# Reading an antibody interface with CopC, swap by swap

CopC is a periplasmic binding protein involved in copper homeostasis, here from Alphaproteobacteria. The site in question combines several loops with a short stretch of strand residues, and the binder is an antibody Fv with a heavy chain (HC) and a light chain (LC).

Target sequence: MRWLVFGLLIALTPGAASGHAFLDHAVPAVGATVAASPPTLQLVFSEPIEPRFSGVELASAAGGPVATGTAALDPRNPAALVLPLPTLMPGRYRVNWHVVSADTHRTEGSYEFSVGR

Starting design: VH: EVQLVESGGGLVQPGGSLRLSCAASGFTFSDYAIHWVRQAPGKGLEWVAAILLKSGNTYYADSVKGRFTISADTSKNTAYLQMNSLRAEDTAVYYCSRDDLLIGFDVWGQGTLVTVSS VL: DIQMTQSPSSLSASVGDRVTITCRASQDIYYYLAWYQQKPGKAPKLLIYSADKLQSGVPSRFSGSRSGTDFTLTISSLQPEDFATYYCQQDYNLPLTFGQGTKVEIK

Predicted complex (target, then binder):
Amino acid sequence: MRWLVFGLLIALTPGAASGHAFLDHAVPAVGATVAASPPTLQLVFSEPIEPRFSGVELASAAGGPVATGTAALDPRNPAALVLPLPTLMPGRYRVNWHVVSADTHRTEGSYEFSVGR
Amino acid sequence: EVQLVESGGGLVQPGGSLRLSCAASGFTFSDYAIHWVRQAPGKGLEWVAAILLKSGNTYYADSVKGRFTISADTSKNTAYLQMNSLRAEDTAVYYCSRDDLLIGFDVWGQGTLVTVSS
Amino acid sequence: DIQMTQSPSSLSASVGDRVTITCRASQDIYYYLAWYQQKPGKAPKLLIYSADKLQSGVPSRFSGSRSGTDFTLTISSLQPEDFATYYCQQDYNLPLTFGQGTKVEIK
């Protein structure tokens, strides 16, 4: 993981690198129902991640894969990915993620959230 | 002491195959990613493929997906690029490089020339 | 794909000159930019990583800077061994992409 110590005031000092990033939390939260379509997903991991080997995919329970923007680092948090979203229809959505940490370990997982009603 | 040495280049007909090797020494091989980068004669640099040595995950440029396979044998400290269905536009010097994800491509091999010509 | 637009494509300069090469990314890549030097018949050599970090063993006359999506490599006082082709490269997203290169020639 490249974290830009001099150009980034939010320097996450990894503890003894575990070698495995896991999902710490998300916005919308894992399992949440939100009233309106969120403009982005934010996924926050337990340690900084390499954006070039990492990604997030979204699928609708009713409609299959959802076209989204490309996941990018949060400007303020090198452990977070932000995925730009189209306007989502009400329904249940599955988020699949895969990330690579600075020591080249890859992890993956999934969760769901719902929009509306 | 840190070194990468490519081999396996040569002249091949379109549609043919070659396997390139990238032999590593002087560092803990499995701590890095290995990339292949190519340079057509008189042209710039083009990224081709990468392998994350701890996980085995591989990544490819669209121009080579389905035709090239990057792999590694950690017991031999060697990465490979299997190139199939070669085309004239694959003609280039092929470099391997290591990537520690903190600094990037800090060590490169000398390159091996692949010429694809009828 | 992230396009890296490098300028100029070539320049002529004398020993002692200050040389500036620029590179523009087609989208935000933060600090995920490297600069390489390549001499004829040789592999590229890393000069600058993370936009402004000097690689070990590289002379301090080389420096890098970032303003938004615009990146600059500066050679403060050109030396005879600095006549080469220079490439910027983003390593923020795959595919990794390089600028077209800038050839620095003897005036």
């Amino acid at each position: 993981m490249r974290w830009l110590v001099f150009g980034l005031l939010i320097a996450l000092t990894p503890g003894a690198a575990s070698g495995h990033a896991f999902l710490d939390h998300a916005v919308p939260a894992v399992g949440a129902t939100v009233a309106a379509s969120p403009p982005t997903l934010q996924l926050v991991f337990s340690e900084p991640i390499e954006p070039r080997f990492s990604g997030v995919e979204l699928a609708s329970a009713a409609g299959g894969p959802v076209a989204t923007g490309t996941a990018a680092l949060d400007p303020r948090n090198p452990a977070a990915l932000v995925l730009p979203l189209p306007t989502l229809m009400p329904g249940r959505y599955r988020v699949n993620w895969h990330v690579v940490s600075a020591d080249t370990h890859r992890t993956e997982g999934s969760y769901e959230f719902s929009v509306g009603r | 002491e840190v070194q990468l040495v490519e081999s396996g280049g040569g002249l091949v007909q379109p549609g043919g195959s070659l396997r390139l090797s990238c032999a590593a020494s002087g560092f803990t091989f499995s701590d890095y990613a290995i990339h292949w980068v190519r340079q057509a004669p008189g042209k710039g640099l083009e990224w081709v493929a990468a392998i994350l040595l701890k996980s085995g995950n591989t990544y490819y440029a669209d121009s080579v997906k389905g035709r090239f396979t990057i792999s590694a044998d950690t017991s031999k400290n060697t990465a490979y690029l299997q190139m199939n269905s070669l085309r004239a536009e694959d003609t280039a010097v092929y470099y391997c490089s290591r990537d520690d994800l903190l600094i990037g491509f800090d060590v490169w091999g000398q390159g091996t020339l692949v010429t694809v010509s009828s | 794909d992230i396009q890296m637009t490098q300028s100029p494509s070539s320049l002529s300069a004398s020993v002692g000159d200050r040389v500036t090469i620029t590179c523009r990314a087609s989208q935000d890549i933060y600090y995920y930019l490297a600069w390489y030097q390549q001499k004829p018949g040789k592999a590229p050599k890393l000069l600058i990583y993370s936009a402004d970090k000097l690689q070990s063993g590289v002379p301090s006359r080389f420096s890098g800077s970032r303003s938004g999506t615009d990146f600059t490599l500066t050679i403060s006082s050109l030396q005879p061994e600095d006549f080469a082709t220079y490439y910027c490269q983003q390593d923020y997203n795959l595919p990794l992409t390089f600028g077209q290169g800038t050839k620095v020639e003897i005036k």

Every structure here is computed, and every binding outcome is inferred from those models without measurement. Numbering runs sequentially along each chain, not by an antibody scheme. Each mutant is made from and compared with the parent, meaning the best design so far.

## HC p.Asp99Glu

What is HC p.Asp99Glu likely to do to binding?

Result: Likely enhance it. Both acids form a salt bridge from CDR-H3 to CopC Arg52, but glutamate reaches one methylene farther. HC Leu101 and LC Asp91 gain backbone hydrogen bonds to that arginine, and HC Ser55 meets CopC Arg106, while LC Tyr92 loses contact with CopC Ala72. The extra reach may let the arginine settle more favorably between the chains. This mutant becomes the parent.

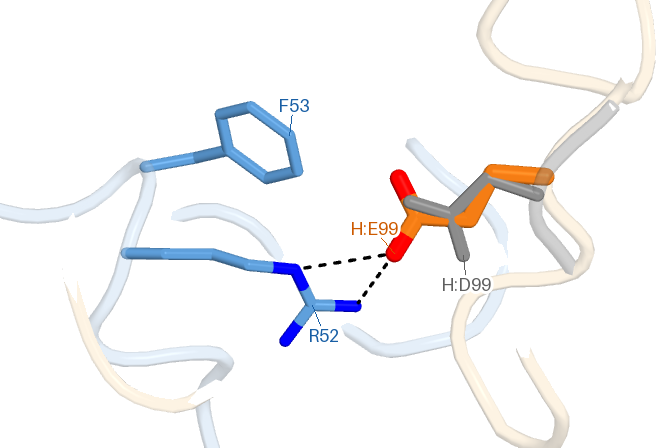
HC p.Asp99Glu, with the old side chain in gray, the new one in orange, and CopC Arg52 and Phe53 in blue. Only one of the repeated predictions is pictured each time, with dashes for its possible hydrogen bonds; the text follows the consensus of the predictions, so the two can differ.

## LC p.Leu94Arg

Should we worry that LC p.Leu94Arg might harm binding?

Result: Yes, binding is predicted to worsen. The CDR-L3 leucine rests against CopC Arg52 and Phe53, whereas the arginine cannot be placed reliably. A positive charge may be a poor substitute for a hydrophobic group so close to the target's own arginine. The parent stays.

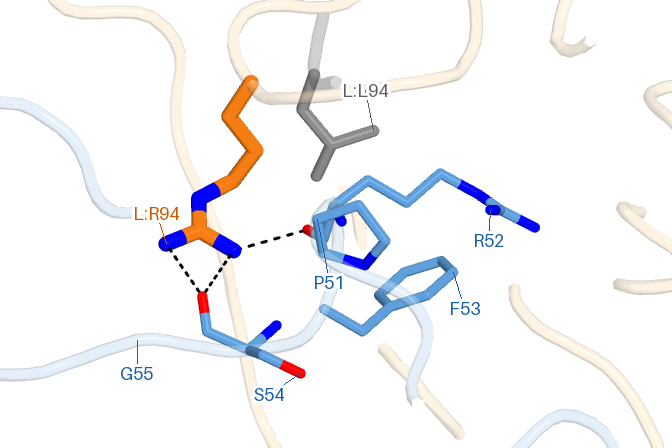
LC p.Leu94Arg beside CopC Pro51, Arg52 and Phe53.

## LC p.Tyr92His

Does LC p.Tyr92His leave binding better or worse than the parent's?

Result: Worse, by prediction. This CDR-L3 tyrosine lies against CopC Pro51 and Leu73, hydrogen-bonds to the Leu73 backbone, and makes a main-chain hydrogen bond with CopC Arg52. Histidine keeps only the last of these and touches CopC Ala72, while HC Lys54 gains packing and a backbone hydrogen bond with CopC Thr104. The smaller ring probably cannot span the same surface, so tyrosine is retained.

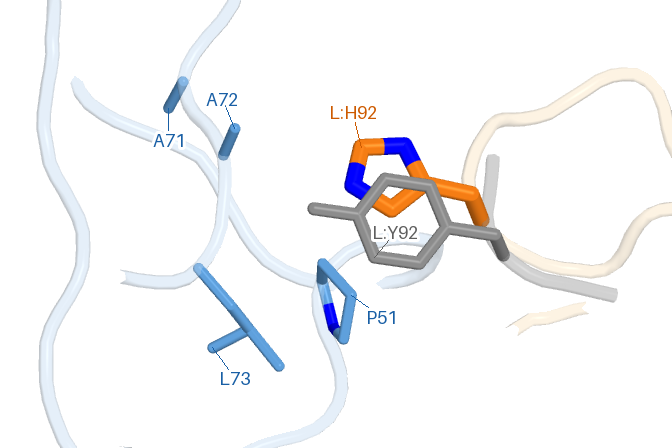
LC p.Tyr92His with CopC Pro51, Ala72 and Leu73.

## LC p.Leu94Gly

How is LC p.Leu94Gly likely to affect binding?

Result: Likely diminish it greatly. Glycine has no side chain to replace leucine's contact with CopC Arg52 and Phe53, and it may also loosen CDR-L3. The mutant's geometry is too uncertain to confirm either explanation. The parent is unchanged.

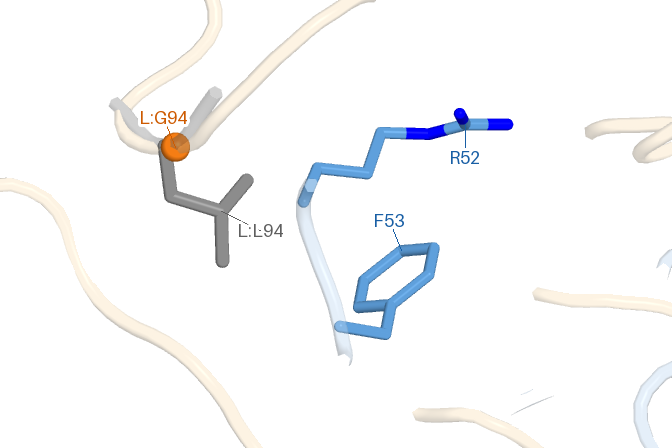
LC p.Leu94Gly, overlaid on the parent's pose, with CopC Arg52 and Phe53.

## LC p.Tyr92Phe

Is there reason to fear that LC p.Tyr92Phe might hurt binding?

Result: Yes, the predicted binding is weaker. Phenylalanine still touches CopC Pro51, but the packing on CopC Leu73 and the hydrogen bonds to the target's backbone disappear, although HC Lys54 gains a salt bridge to CopC Asp103. Since the swap removes only a hydroxyl, that group plausibly holds the ring and its loop in place. Tyrosine stays.

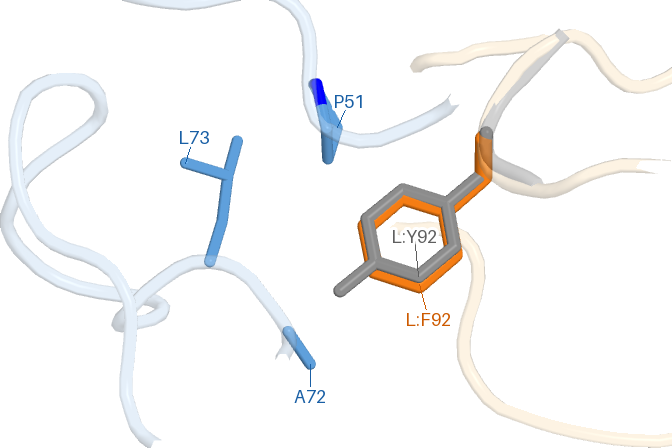
LC p.Tyr92Phe, with the parent overlaid on the mutant's pose, near CopC Pro51, Ala72 and Leu73.

## HC p.Ser55Gln and HC p.Glu99Asp

Is binding better or worse with HC p.Ser55Gln and HC p.Glu99Asp together?

Result: Worse, in the model. In CDR-H2, serine touches CopC Arg106; glutamine keeps that contact, hydrogen-bonds to its backbone and reaches CopC His105. HC Asp99 preserves the salt bridge to CopC Arg52, and LC Asp91 gains one. However, HC Leu101 loses its backbone hydrogen bond to that arginine, and both it and HC Leu102 leave CopC Ala102.

Shortening the acid may unsettle CDR-H3, but this pair cannot separate the effects of its swaps. Neither is kept.

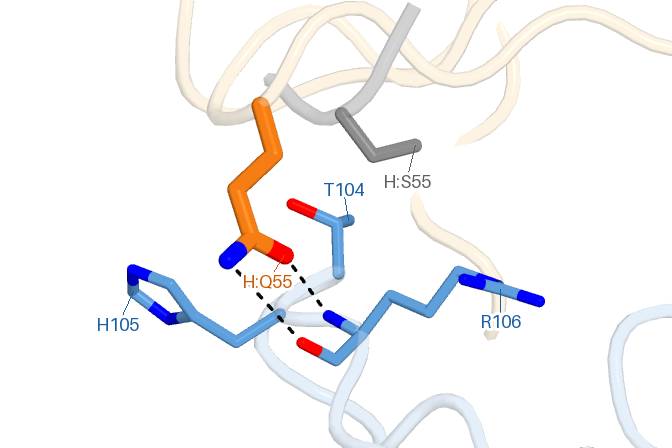
HC p.Ser55Gln beside CopC Thr104, His105 and Arg106.

## HC p.Ser55Asn

What should we expect HC p.Ser55Asn to do to binding?

Result: Probably weaken it. Serine sits against CopC Arg106, and the model gives no dependable position for asparagine. The contacts therefore leave the loss unexplained, and the parent keeps serine.

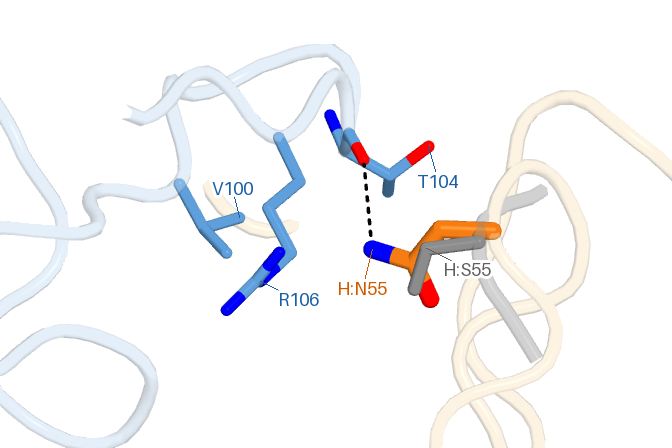
HC p.Ser55Asn with CopC Val100, Thr104 and Arg106.

## HC p.Glu99Asp and LC p.Tyr30Leu

Should we worry that HC p.Glu99Asp with LC p.Tyr30Leu might harm binding?

Result: No, predicted binding is about the same. In CDR-L1, tyrosine contacts CopC Pro75, while leucine reaches CopC Leu73 as well. HC Asp99 holds the salt bridge to CopC Arg52, and LC Asp91 trades its backbone hydrogen bond to that residue for a salt bridge. HC Leu101 loses its own bond to the arginine, and HC Leu102 parts from CopC Ala102.

Added hydrophobic contact may offset the shorter acid, although the leucine swap is not tested alone. The parent stands.

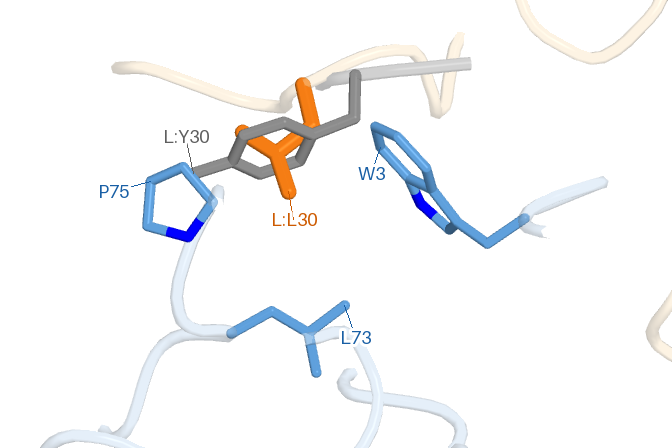
LC p.Tyr30Leu near CopC Trp3, Leu73 and Pro75.

## HC p.Lys54Arg

Does HC p.Lys54Arg make for better or worse binding than the parent's?

Result: Better, by prediction. In the parent, this CDR-H2 lysine simply leans on CopC His105. Arginine does so too, but it also packs against CopC Thr104 and hydrogen-bonds to that residue and to the backbone of CopC Asp103. Its broad guanidinium group offers donors in several directions, which seems to suit this polar stretch. The mutant becomes the parent.

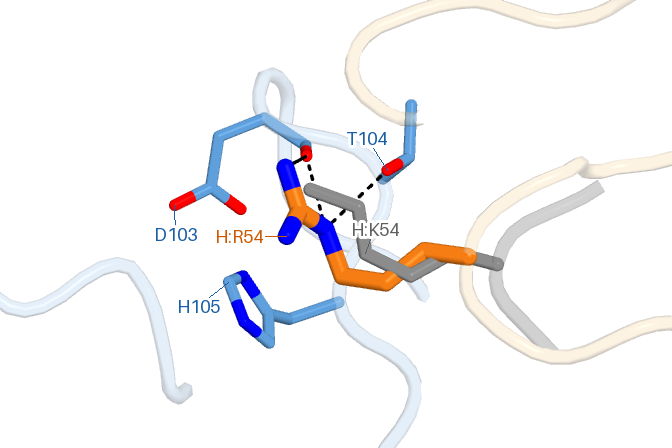
HC p.Lys54Arg with CopC Asp103, Thr104 and His105.

## HC p.Leu101Val and LC p.Tyr32Leu

What are HC p.Leu101Val and LC p.Tyr32Leu likely to do together?

Result: Likely reduce binding sharply. HC Leu101, in CDR-H3, nestles among CopC Glu50, Phe53, Ala102 and Thr104, with a backbone hydrogen bond to CopC Arg52. LC Tyr32, in CDR-L1, covers CopC Pro51 and Leu73. Neither replacement has a trustworthy placement. Both are smaller and may leave gaps, but we cannot assign the loss to either one. Both swaps are dropped.

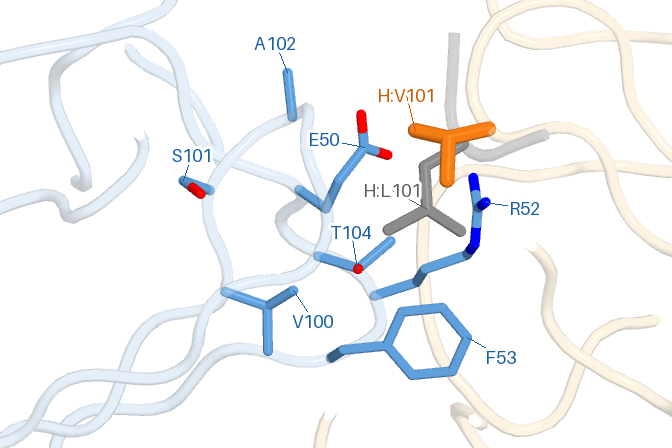
HC p.Leu101Val among CopC Glu50, Arg52, Phe53, Ala102 and Thr104.

## HC p.Leu101Ile

Is there reason to fear that HC p.Leu101Ile might hurt binding?

Result: Yes, binding is predicted to be far worse. Isoleucine touches the same CopC residues as leucine (Glu50, Phe53, Ala102 and Thr104), yet the backbone hydrogen bond to CopC Arg52 is gone. These side chains are isomers, so shape is the likely issue: branching next to the main chain may disturb how the loop sits. Leucine stays.

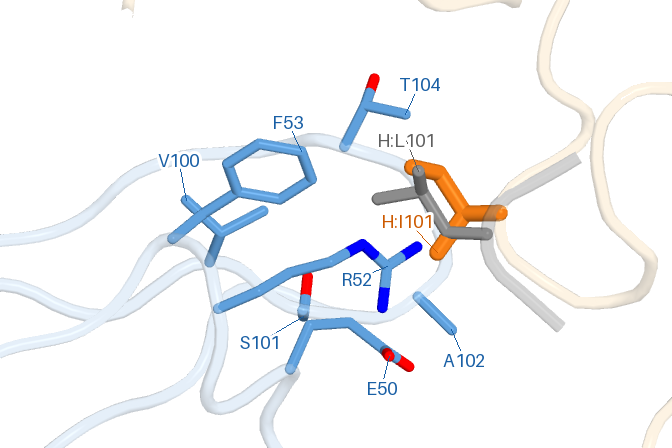
HC p.Leu101Ile with CopC Glu50, Arg52, Phe53, Ala102 and Thr104.

## HC p.Leu101Tyr

Is binding better or worse after HC p.Leu101Tyr?

Result: Far worse, as computed. Leucine's packing and backbone hydrogen bond give way to a tyrosine whose position is unresolved. The ring may be too bulky, which would agree with a recess that is selective about shape. The parent is retained.

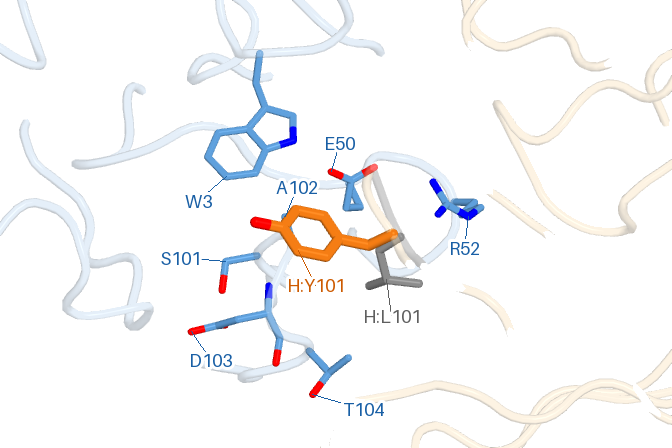
HC p.Leu101Tyr, overlaid on the parent's pose, near CopC Glu50, Arg52, Ala102 and Thr104.

## HC p.Arg54Lys and LC p.Leu94Pro

How are HC p.Arg54Lys and LC p.Leu94Pro likely to affect binding?

Result: Likely diminish it greatly. The pair removes the arginine that engages CopC Asp103, Thr104 and His105, along with the leucine lying against CopC Arg52 and Phe53. Neither new residue is modelled with certainty. Earlier single swaps suggest that both changes could cost something, and proline may also constrain CDR-L3, but their shares are unknown. Neither is carried forward.

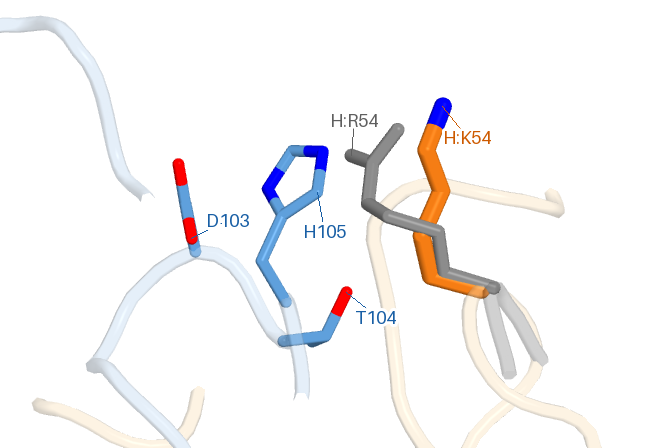
HC p.Arg54Lys, overlaid on the parent's pose, with CopC Asp103, Thr104 and His105.

## HC p.Leu102Ser and LC p.Tyr30Ile

Should we worry that HC p.Leu102Ser with LC p.Tyr30Ile might harm binding?

Result: No, the pair is expected to enhance it. In CDR-H3, leucine rests on CopC Ala102, which serine only grazes. In this parent, LC Tyr30 contacts CopC Pro75 and hydrogen-bonds to the backbone of CopC Leu73; isoleucine instead packs against that leucine.

The contacts do not readily explain the gain. An aliphatic partner may suit CopC Leu73, but neither swap can be credited alone. Both enter the parent.

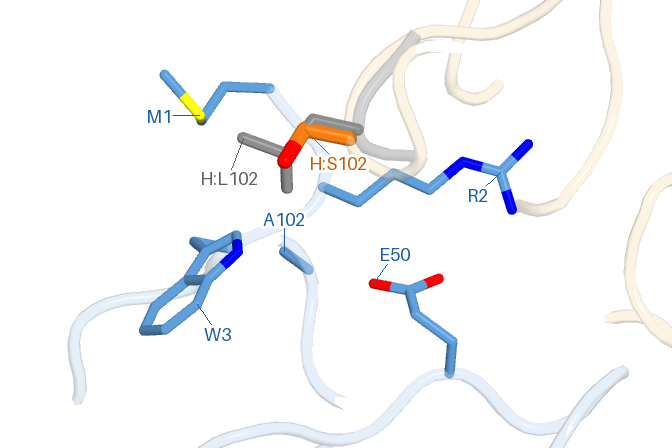
HC p.Leu102Ser near CopC Met1, Arg2, Trp3, Glu50 and Ala102.

## HC p.Asn57Tyr

Does HC p.Asn57Tyr leave binding better or worse than the parent's?

Result: Neither; predicted binding looks about equal. The CDR-H2 asparagine hardly reaches CopC Arg106, whereas tyrosine lies against it and forms a hydrogen bond. These added contacts bring no evident benefit, perhaps because stripping water from the arginine costs as much as they return. The parent keeps asparagine.

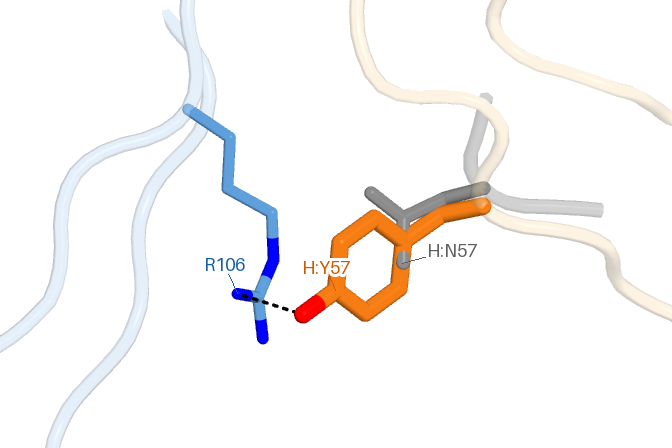
HC p.Asn57Tyr beside CopC Arg106.

## The final design

The best design overall carries HC p.Lys54Arg, HC p.Asp99Glu, HC p.Leu102Ser and LC p.Tyr30Ile. It is predicted to bind far better than the starting design, with moderate confidence in the modelled interface.

Final sequence: VH: EVQLVESGGGLVQPGGSLRLSCAASGFTFSDYAIHWVRQAPGKGLEWVAAILLRSGNTYYADSVKGRFTISADTSKNTAYLQMNSLRAEDTAVYYCSREDLSIGFDVWGQGTLVTVSS VL: DIQMTQSPSSLSASVGDRVTITCRASQDIIYYLAWYQQKPGKAPKLLIYSADKLQSGVPSRFSGSRSGTDFTLTISSLQPEDFATYYCQQDYNLPLTFGQGTKVEIK

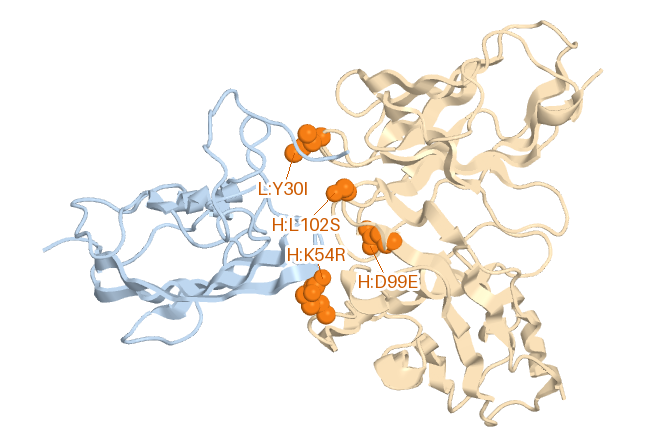
The whole final complex, with CopC in pale blue, the binder in pale orange, and side chains that differ from the start as orange spheres.

## What does CopC want from a binder?

The predictions favor a binder that surrounds CopC Arg52 and Phe53. HC Glu99 supplies a long acidic partner for the arginine, supported by backbone hydrogen bonds from HC Leu101, LC Asp91 and LC Tyr92. HC Leu101 and LC Leu94 provide hydrophobic cover for the phenylalanine, alongside HC Leu52 and HC Tyr59, which are never varied.

On one flank, the models prefer tyrosine at LC 92, with both ring and hydroxyl, to engage CopC Pro51 and Leu73 beside LC Tyr32. On the other, they prefer arginine at HC 54 for hydrogen bonding to CopC Asp103 and Thr104. Small, polar HC Ser102 and aliphatic LC Ile30 are supported only as a pair.

The predictions argue against isoleucine or tyrosine at HC 101, arginine or glycine at LC 94, histidine or phenylalanine at LC 92, and asparagine at HC 55. Valine at HC 101, leucine at LC 32 and proline at LC 94 are suspect, though seen only in pairs. Extra contacts with CopC Arg106 bring no predicted gain in these mutants, so the fit around CopC Arg52 and Phe53 is the first thing to preserve.